The target was an NAD(P)H-binding protein from Gammaproteobacteria, or possibly one domain of it. Its site combined a helix, running from Leu79 to Met90, with nearby loops and strands bearing Leu74, Leu98, Phe100 and Leu102.

Wait-free reading of the positions needs both sequences, and numbering is sequential along each chain.

The target sequence: MKRVLILGATGQIAQWVALDLGQHADVQQTLLLRNPRKLSGREPANAQVVIGDVLDKKLLRQVMVGQDIVYANLIGEDLDKQARAIIAAMQACGVHRLVFVLSLGADFGAP

The starting binder, a nanobody: DVQLVESGGGLVQPGGSLRLSCAASESLSKYAFMAWYRQGPGEQRELVAVILDDVAAQYADSVKGRFTISRDNAKNMVYLLMSNLRPEDTAVYYCNRINKNPWGQGTQVTVSS

Predicted starting complex, target first:
């Protein structure tokens, strides 16, 4: 049983990852999201939904316990703060594997 | 405003290697993300690699397995080690704080036989 923590689950890429992992019987997911309406009727059977913000240090540590891997879809104007909070929680809970994706849309490439 | 100066570009044959450097005018430790972009002739600037502190990196599919981003906060430096270079890697390469002004002048990489 592999335990996966999905952060920023309101992002389109994070939702795609959660759906793909939902096809694996050997996976258990925890999805941390701020707005439960974005998952309405679409959550995988192997997923627990936790409502909250990645910047909530206590909640983040609670959901981090026992996780094998963190999948982080980072968005917004406080990107550095989010990333630093995630890394701190991982260190505190002994989680060593992080995959991140920046959901910047069309912000790439403009001089 | 932070000033970023890219260097290490040049002319190299296919299959060759280059190491790009990016010197910052202020401490990089306050920026969790640093990145390399590139812009080919007539193309838009594209993200090539991103590093999160010194713990994780993400790469464009076209360079995965061939390029390595790293950073040295003590020296205020970001690096891009490029291996197994191909003609399509020809571009001006820029470092940046995830698409923030100002941009440096970049460093030209040309891969040609």
């Amino acid at each position: 049983m592999k335990r996966v923590l999905i952060l920023g689950a309101t992002g389109q890429i994070a939702q795609w990852v959660a759906l793909d992992l939902g096809q694996h019987a050997d996976v258990q997911q925890t999805l941390l999201l701020r707005n439960p309406r974005k998952l309405s009727g679409r959550e995988p059977a192997n997923a627990q939904v936790v409502i909250g913000d990645v910047l909530d240090k206590k909640l983040l540590r609670q959901v981090m316990v026992g996780q094998d891997i963190v999948y982080a879809n980072l968005i917004g104007e406080d990107l550095d703060k989010q990333a630093r909070a995630i890394i701190a929680a991982m260190q505190a809970c002994g989680v060593h594997r992080l995959v991140f994706v920046l959901s910047l849309g069309a912000d790439f490439g403009a001089p | 405003d932070v000033q970023l100066v890219e260097s290490g570009g040049g002319l190299v044959q296919p299959g060759g290697s280059l190491r790009l450097s990016c010197a910052a005018s202020e401490s990089l430790s306050k920026y969790a993300f640093m990145a390399w972009y590139r812009q080919g002739p007539g193309e838009q600037r594209e993200l090539v690699a991103v590093i999160l502190d010194d713990v994780a990196a993400q790469y464009a599919d076209s360079v995965k397995g061939r390029f390595t981003i790293s950073r040295d906060n003590a020296k205020n430096m970001v690096y891009l080690l490029m291996s197994n270079l191909r003609p399509e890697d020809t571009a001006v390469y820029y470092c940046n704080r995830i698409n923030k002004n100002p941009w440096g002048q970049g460093t030209q990489v040309t891969v040609s036989s």

All the structures and binding effects here were computed, and none was measured. A script chose the changes, always applying them to the best design so far, which we will call the baseline.

## Mutant 1

We began with threonine in place of Ser29, isoleucine in place of Val50 and threonine in place of Ile98. Ser29 had a backbone hydrogen bond to target Arg84, Val50 lay against target Phe100 and Leu102, and Ile98 met target Leu102 and Leu104.

Predicted affinity fell, and no reliable pose emerged. Polar threonine may have suited those leucines poorly, though any of the changes could have been responsible.

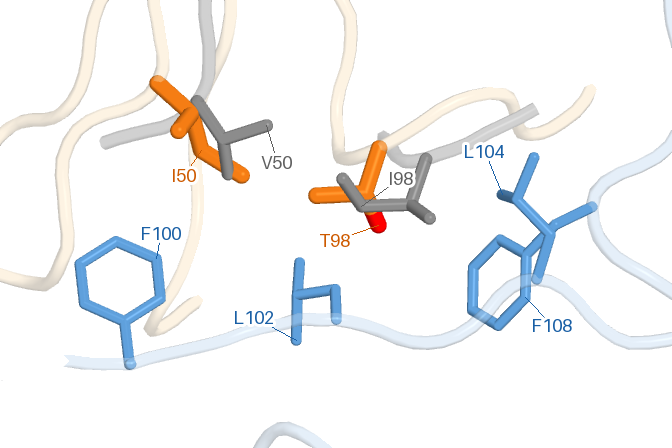
Isoleucine in place of Val50 and threonine in place of Ile98, with old side chains gray, new ones orange, and target residues, including Phe100, Leu102 and Leu104, blue. The close-ups each come from a single predicted structure, whose polar contacts are dashed; only those that persist from model to model count as bonds in the text.

## Mutant 2

Next came leucine in place of Ala32, which touched target Asp80 and Arg84, and aspartate in place of Val50, beside target Phe100 and Leu102.

This mutant was predicted to bind far more weakly and could not be placed with confidence. Burying a charge against oily side chains was a likely cost.

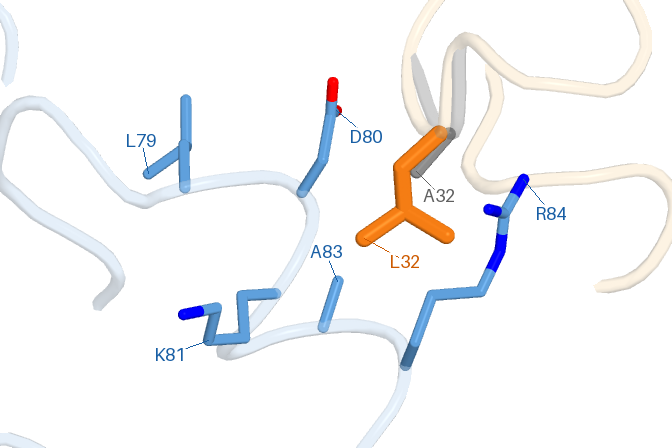
Leucine in place of Ala32, overlaid on the earlier pose near target Asp80, Ala83 and Arg84.

## Mutant 3

Here we had asparagine in place of both Asp54 and Gln58, and isoleucine in place of Val55. Asp54 had no lasting contact, Val55 touched target Ile87, and Gln58 rested on target Phe100.

Predicted affinity rose, and this became the baseline. Asn58 hydrogen-bonded to the backbone of target Phe100, while Ile55 and the binder's Leu52 both reached target Leu98. Asn54 still had no steady partner. Together, the gains apparently outweighed a lost salt bridge between binder Asp53 and target Arg84.

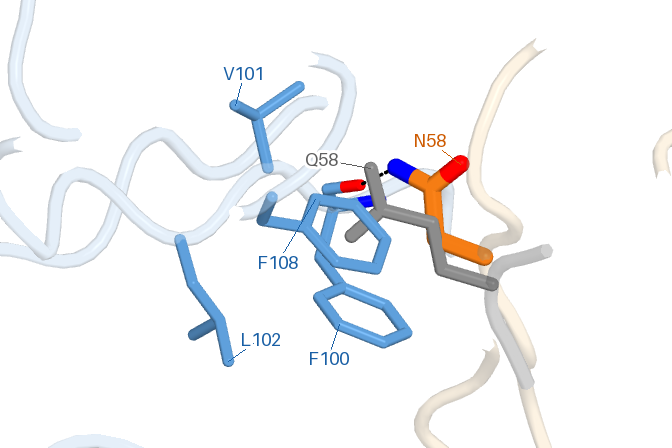
Asparagine in place of Gln58, near target Phe100, Val101 and Leu102.

## Mutant 4

This mutant carried glycine in place of Asp53, serine in place of Ala57 and arginine in place of Asn58. Asp53 leaned on target Ile87, Ala57 grazed target Phe100, and Asn58 held that residue's backbone.

It was predicted to bind more weakly. Arg58 still touched Phe100 but lacked the hydrogen bond, and packing against the target helix thinned. Either loss could have mattered.

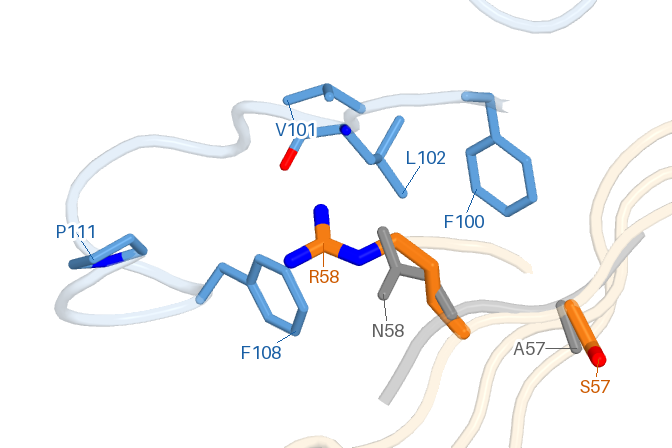
Arginine in place of Asn58 and serine in place of Ala57, near target Phe100 and Phe108.

## Mutant 5

Leucine in place of Ala32 returned, with phenylalanine in place of Ile55 and tryptophan in place of Tyr59. Ala32 had a backbone hydrogen bond to target Asp80, Ile55 touched target Ile87 and Leu98, and Tyr59 had no steady partner.

Predicted affinity fell, although Leu32 added target Ala83 and Arg84, and Phe55 added target Met90. Binder Leu52 and Asp53 lost contacts, so the extra bulk may have displaced them.

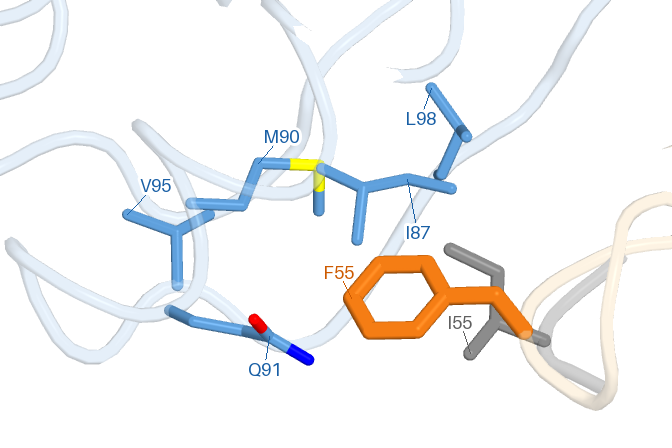
Phenylalanine in place of Ile55, near target Ile87, Met90 and Leu98.

## Mutant 6

Then came valine in place of Ser29, which only brushed target Arg84, and glycine in place of Leu52, which sat among target Ala83, Ile87, Leu98 and Phe100.

Predicted affinity fell sharply, with no dependable pose. Glycine probably left the hydrophobic space between helix and strand empty.

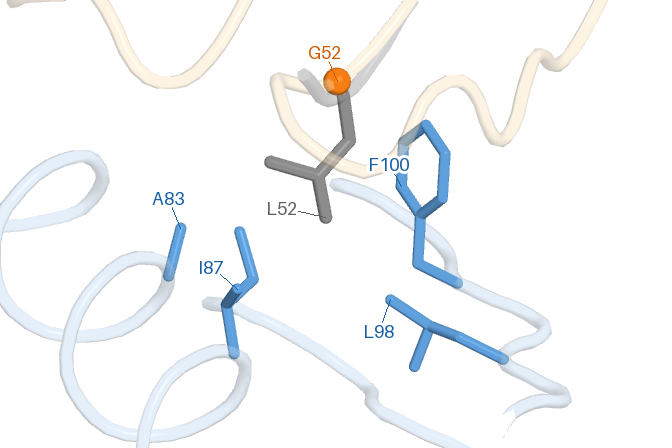
Glycine in place of Leu52, overlaid on the earlier pose among target Ala83, Ile87, Leu98 and Phe100.

## Mutant 7

The changes were tryptophan in place of Tyr31, glycine in place of Ala56 and lysine in place of Tyr59. Tyr31 skimmed target Asp80 and Arg84, Ala56 nestled against target Leu98 and Phe100, and Tyr59 made no consistent contact.

Much weaker binding was predicted, and the pose was uncertain. Losing alanine's methyl group may have removed packing and loosened the loop, but that change was not isolated.

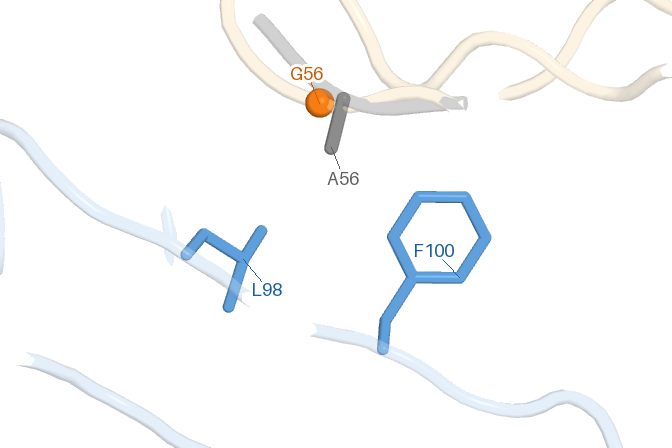
Glycine in place of Ala56, beside target Leu98 and Phe100.

## Mutant 8

This one paired glutamate in place of Tyr31, at the fringe of target Asp80 and Arg84, with tyrosine in place of Ile98, which touched target Leu104.

Predicted affinity was about level, so the baseline stayed. Glu31 formed a salt bridge with target Arg84, and Tyr98 hydrogen-bonded to target Asp107. But binder Ala32 lost its hydrogen bond and Ile55 left target Ile87, perhaps cancelling the gains.

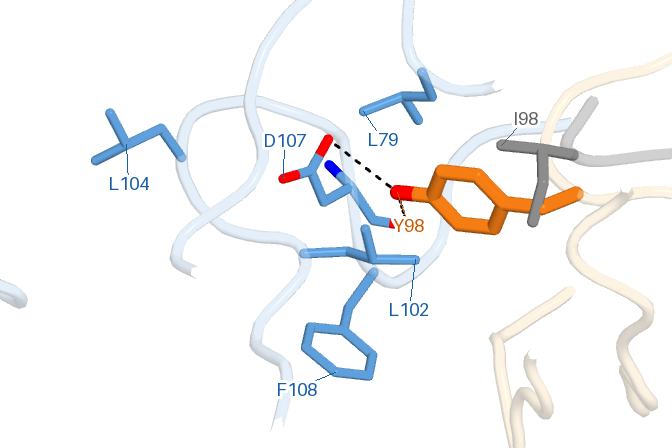
Tyrosine in place of Ile98, near target Leu79, Leu102, Leu104 and Asp107.

## Mutant 9

Next we had proline in place of Leu52, which bridged the target's helix and strand, and serine in place of Asp53, which touched target Ile87.

The mutant was predicted to bind far more weakly, without a convincing pose. Proline restricts the backbone and may have distorted the loop while filling less space.

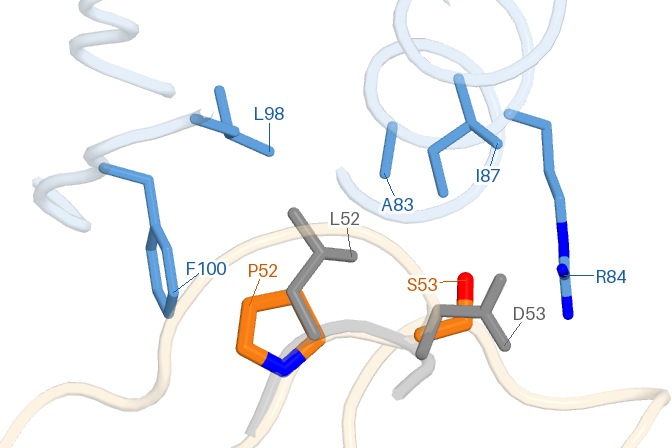
Proline in place of Leu52 and serine in place of Asp53, overlaid on the earlier pose near target Ile87 and Phe100.

## Mutant 10

Now there was proline in place of Ala32 and phenylalanine in place of Leu52. Ala32 had its backbone bond to target Asp80, and Leu52 contacted target Ala83, Ile87, Leu98 and Phe100.

This mutant was predicted to bind more tightly and became the baseline. Phe52 kept leucine's partners and added target Ile86. Pro32 gave up the hydrogen bond but lay against target Asp80, Ala83 and Arg84. Fuller packing along the helix seemed the likely reason, with neither change earning sole credit.

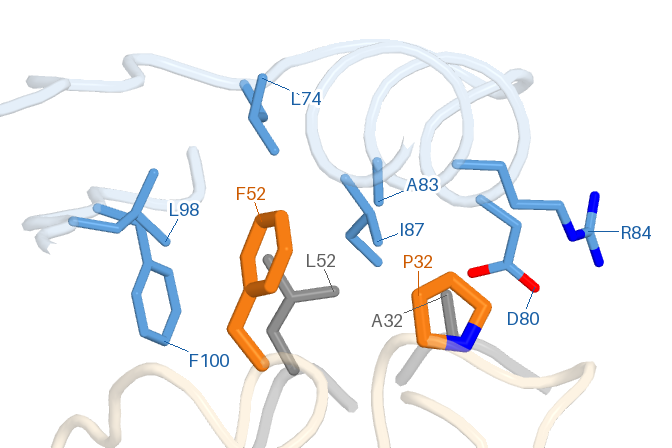
Phenylalanine in place of Leu52 and proline in place of Ala32, near target Asp80, Ala83, Ile87 and Phe100.

## Mutant 11

This mutant had valine in place of both Pro32 and Phe52, which lay along the target helix, and tryptophan in place of Ala57, which scarcely met target Phe100.

Predicted affinity fell steeply, leaving no trustworthy pose. Valine was probably too short to stand in for the ring, and tryptophan may have crowded its surroundings.

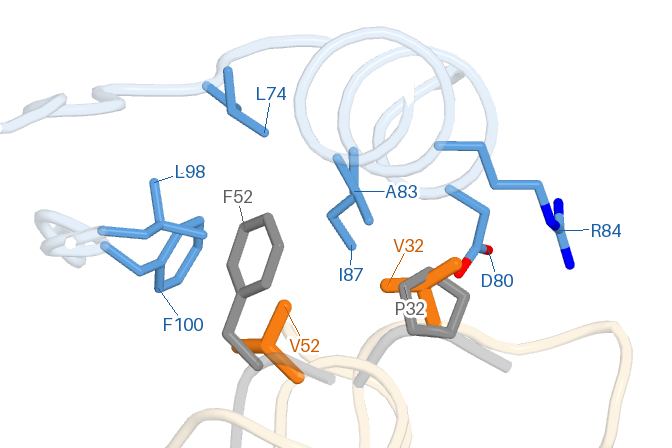
Valine in place of Pro32 and Phe52, near target Ala83, Ile87 and Phe100.

## Mutant 12

Here came serine in place of Lys30, tryptophan in place of Tyr31 and phenylalanine in place of Asn58. Lys30 had a backbone bond to target Arg84, Tyr31 grazed target Asp80, and Asn58 bonded to the backbone of target Phe100.

The prediction was for far weaker binding, with the pose unresolved. Phenylalanine's side chain could not supply asparagine's hydrogen bond, though Trp31, shared with mutant 7, was also a suspect.

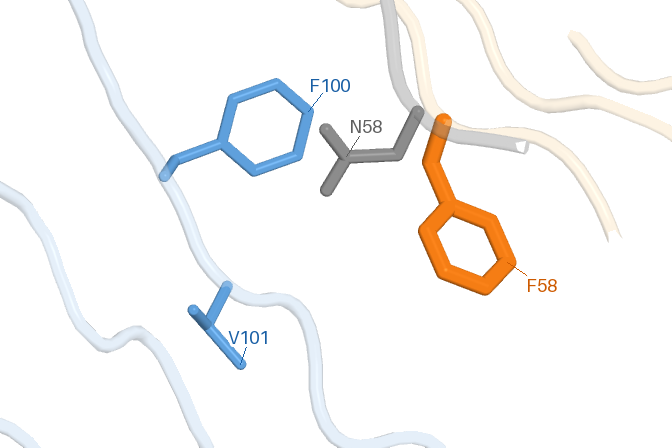
Phenylalanine in place of Asn58, beside target Phe100 and Val101.

## Mutant 13

The next changes were aspartate in place of Pro32, proline in place of Phe52 and threonine in place of Asp53. All the old residues touched the target helix, Pro32 around Asp80 and the others around Ile87.

Predicted affinity fell a long way, and no clear pose formed. Charge repulsion from target Asp80 and loss of the aromatic ring were both plausible causes.

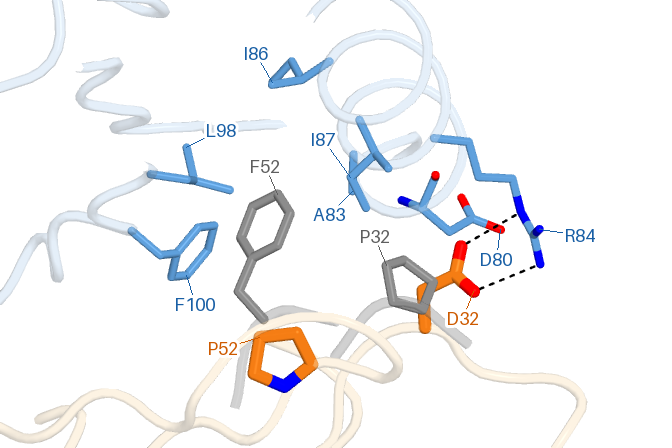
Aspartate in place of Pro32 and proline in place of Phe52, near target Asp80, Ile86 and Ile87.

## Mutant 14

We then had tyrosine in place of Phe52, leucine in place of Ala57 and glutamine in place of Asn99. Phe52 occupied the target's hydrophobic pocket, Ala57 brushed target Phe100, and Asn99 touched target Phe108.

This was predicted to bind much more weakly, and its placement was unreliable. Burying tyrosine's hydroxyl may have been costly, although the other changes could not be excluded.

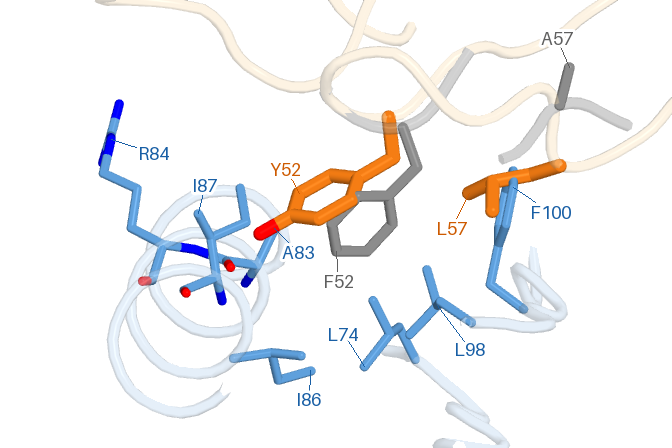
Tyrosine in place of Phe52 and leucine in place of Ala57, overlaid on the earlier pose near target Ile86, Ile87 and Phe100.

## Mutant 15

This mutant put leucine in place of Phe52 in that pocket, valine in place of Ala56 against target Leu98 and Phe100, and arginine in place of Asn99 beside target Phe108.

Predicted affinity fell sharply, even though Arg99 gained a salt bridge to target Asp107 and hydrogen bonds to the target backbone. Leu52 touched only target Ile87, and Ile55 shifted off target Met90 and Leu98. Since leucine had fitted earlier, Val56 or Arg99 may have pushed the binder out of position.

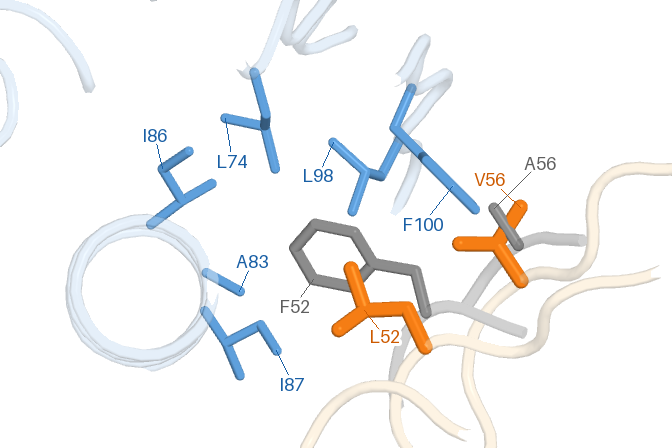
Leucine in place of Phe52 and valine in place of Ala56, near target Ile87, Leu98 and Phe100.

## Mutant 16

Serine in place of Lys30 returned, with phenylalanine in place of Tyr31 and aspartate in place of Asn99. The old residues had, respectively, a backbone bond to target Arg84, a glancing contact with target Asp80 and packing against target Phe108.

Predicted affinity rose, and the changes were kept. Ser30 and Phe31 preserved the old contacts. Asp99 hydrogen-bonded to the backbone of target Leu79 and Asp80, and binder Phe33 gained a backbone bond to that same Asp80. Aspartate often caps the exposed amides at the start of a helix, which may have outweighed repulsion from target Asp78 and Asp80, though it was never tried alone.

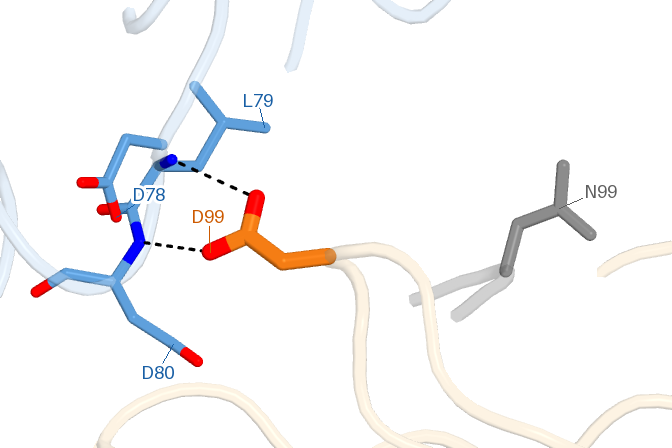
Aspartate in place of Asn99, with the old binder overlaid on the new pose near target Asp78, Leu79 and Asp80.

## What the predictions favored

Mutant 16 was the best design overall, combining its changes with those of mutants 3 and 10. It was predicted to bind far more tightly than the start, with a confidently modelled interface.

Its sequence: DVQLVESGGGLVQPGGSLRLSCAASESLSSFPFMAWYRQGPGEQRELVAVIFDNIAANYADSVKGRFTISRDNAKNMVYLLMSNLRPEDTAVYYCNRIDKNPWGQGTQVTVSS

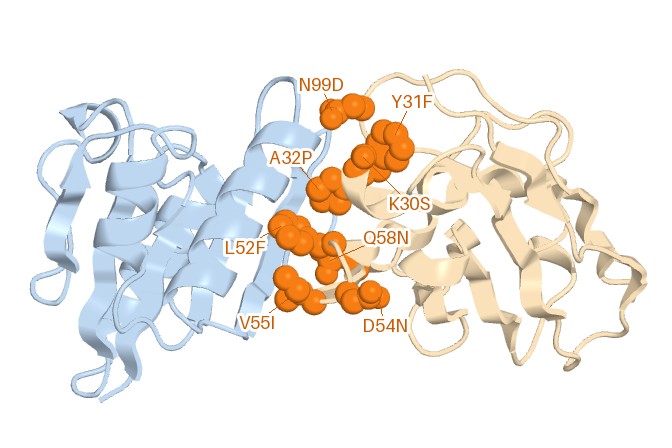
The final complex, with the target pale blue, the binder pale orange and side chains that differ from the start as orange spheres.

So what did this target want? The predictions favored a hydrophobic center, with binder Phe52 between the target's helix and strand, and Phe33 and Val50 over target Phe100 and Leu102. Around it they favored compact Pro32, small Ala56, and aliphatic Ile55 and Ile98 on the binder. At the edges, they favored short polar side chains that reached the target's backbone, namely Asn58 and Asp99, alongside a salt bridge from binder Arg97 to target Asp80.

They disfavored mutants with a small residue, proline or tyrosine at binder position 52, a charge at 50, or a replacement for Ala56 or Asn58, although those changes always came with others. New salt bridges brought no predicted gain when hydrophobic packing slipped elsewhere.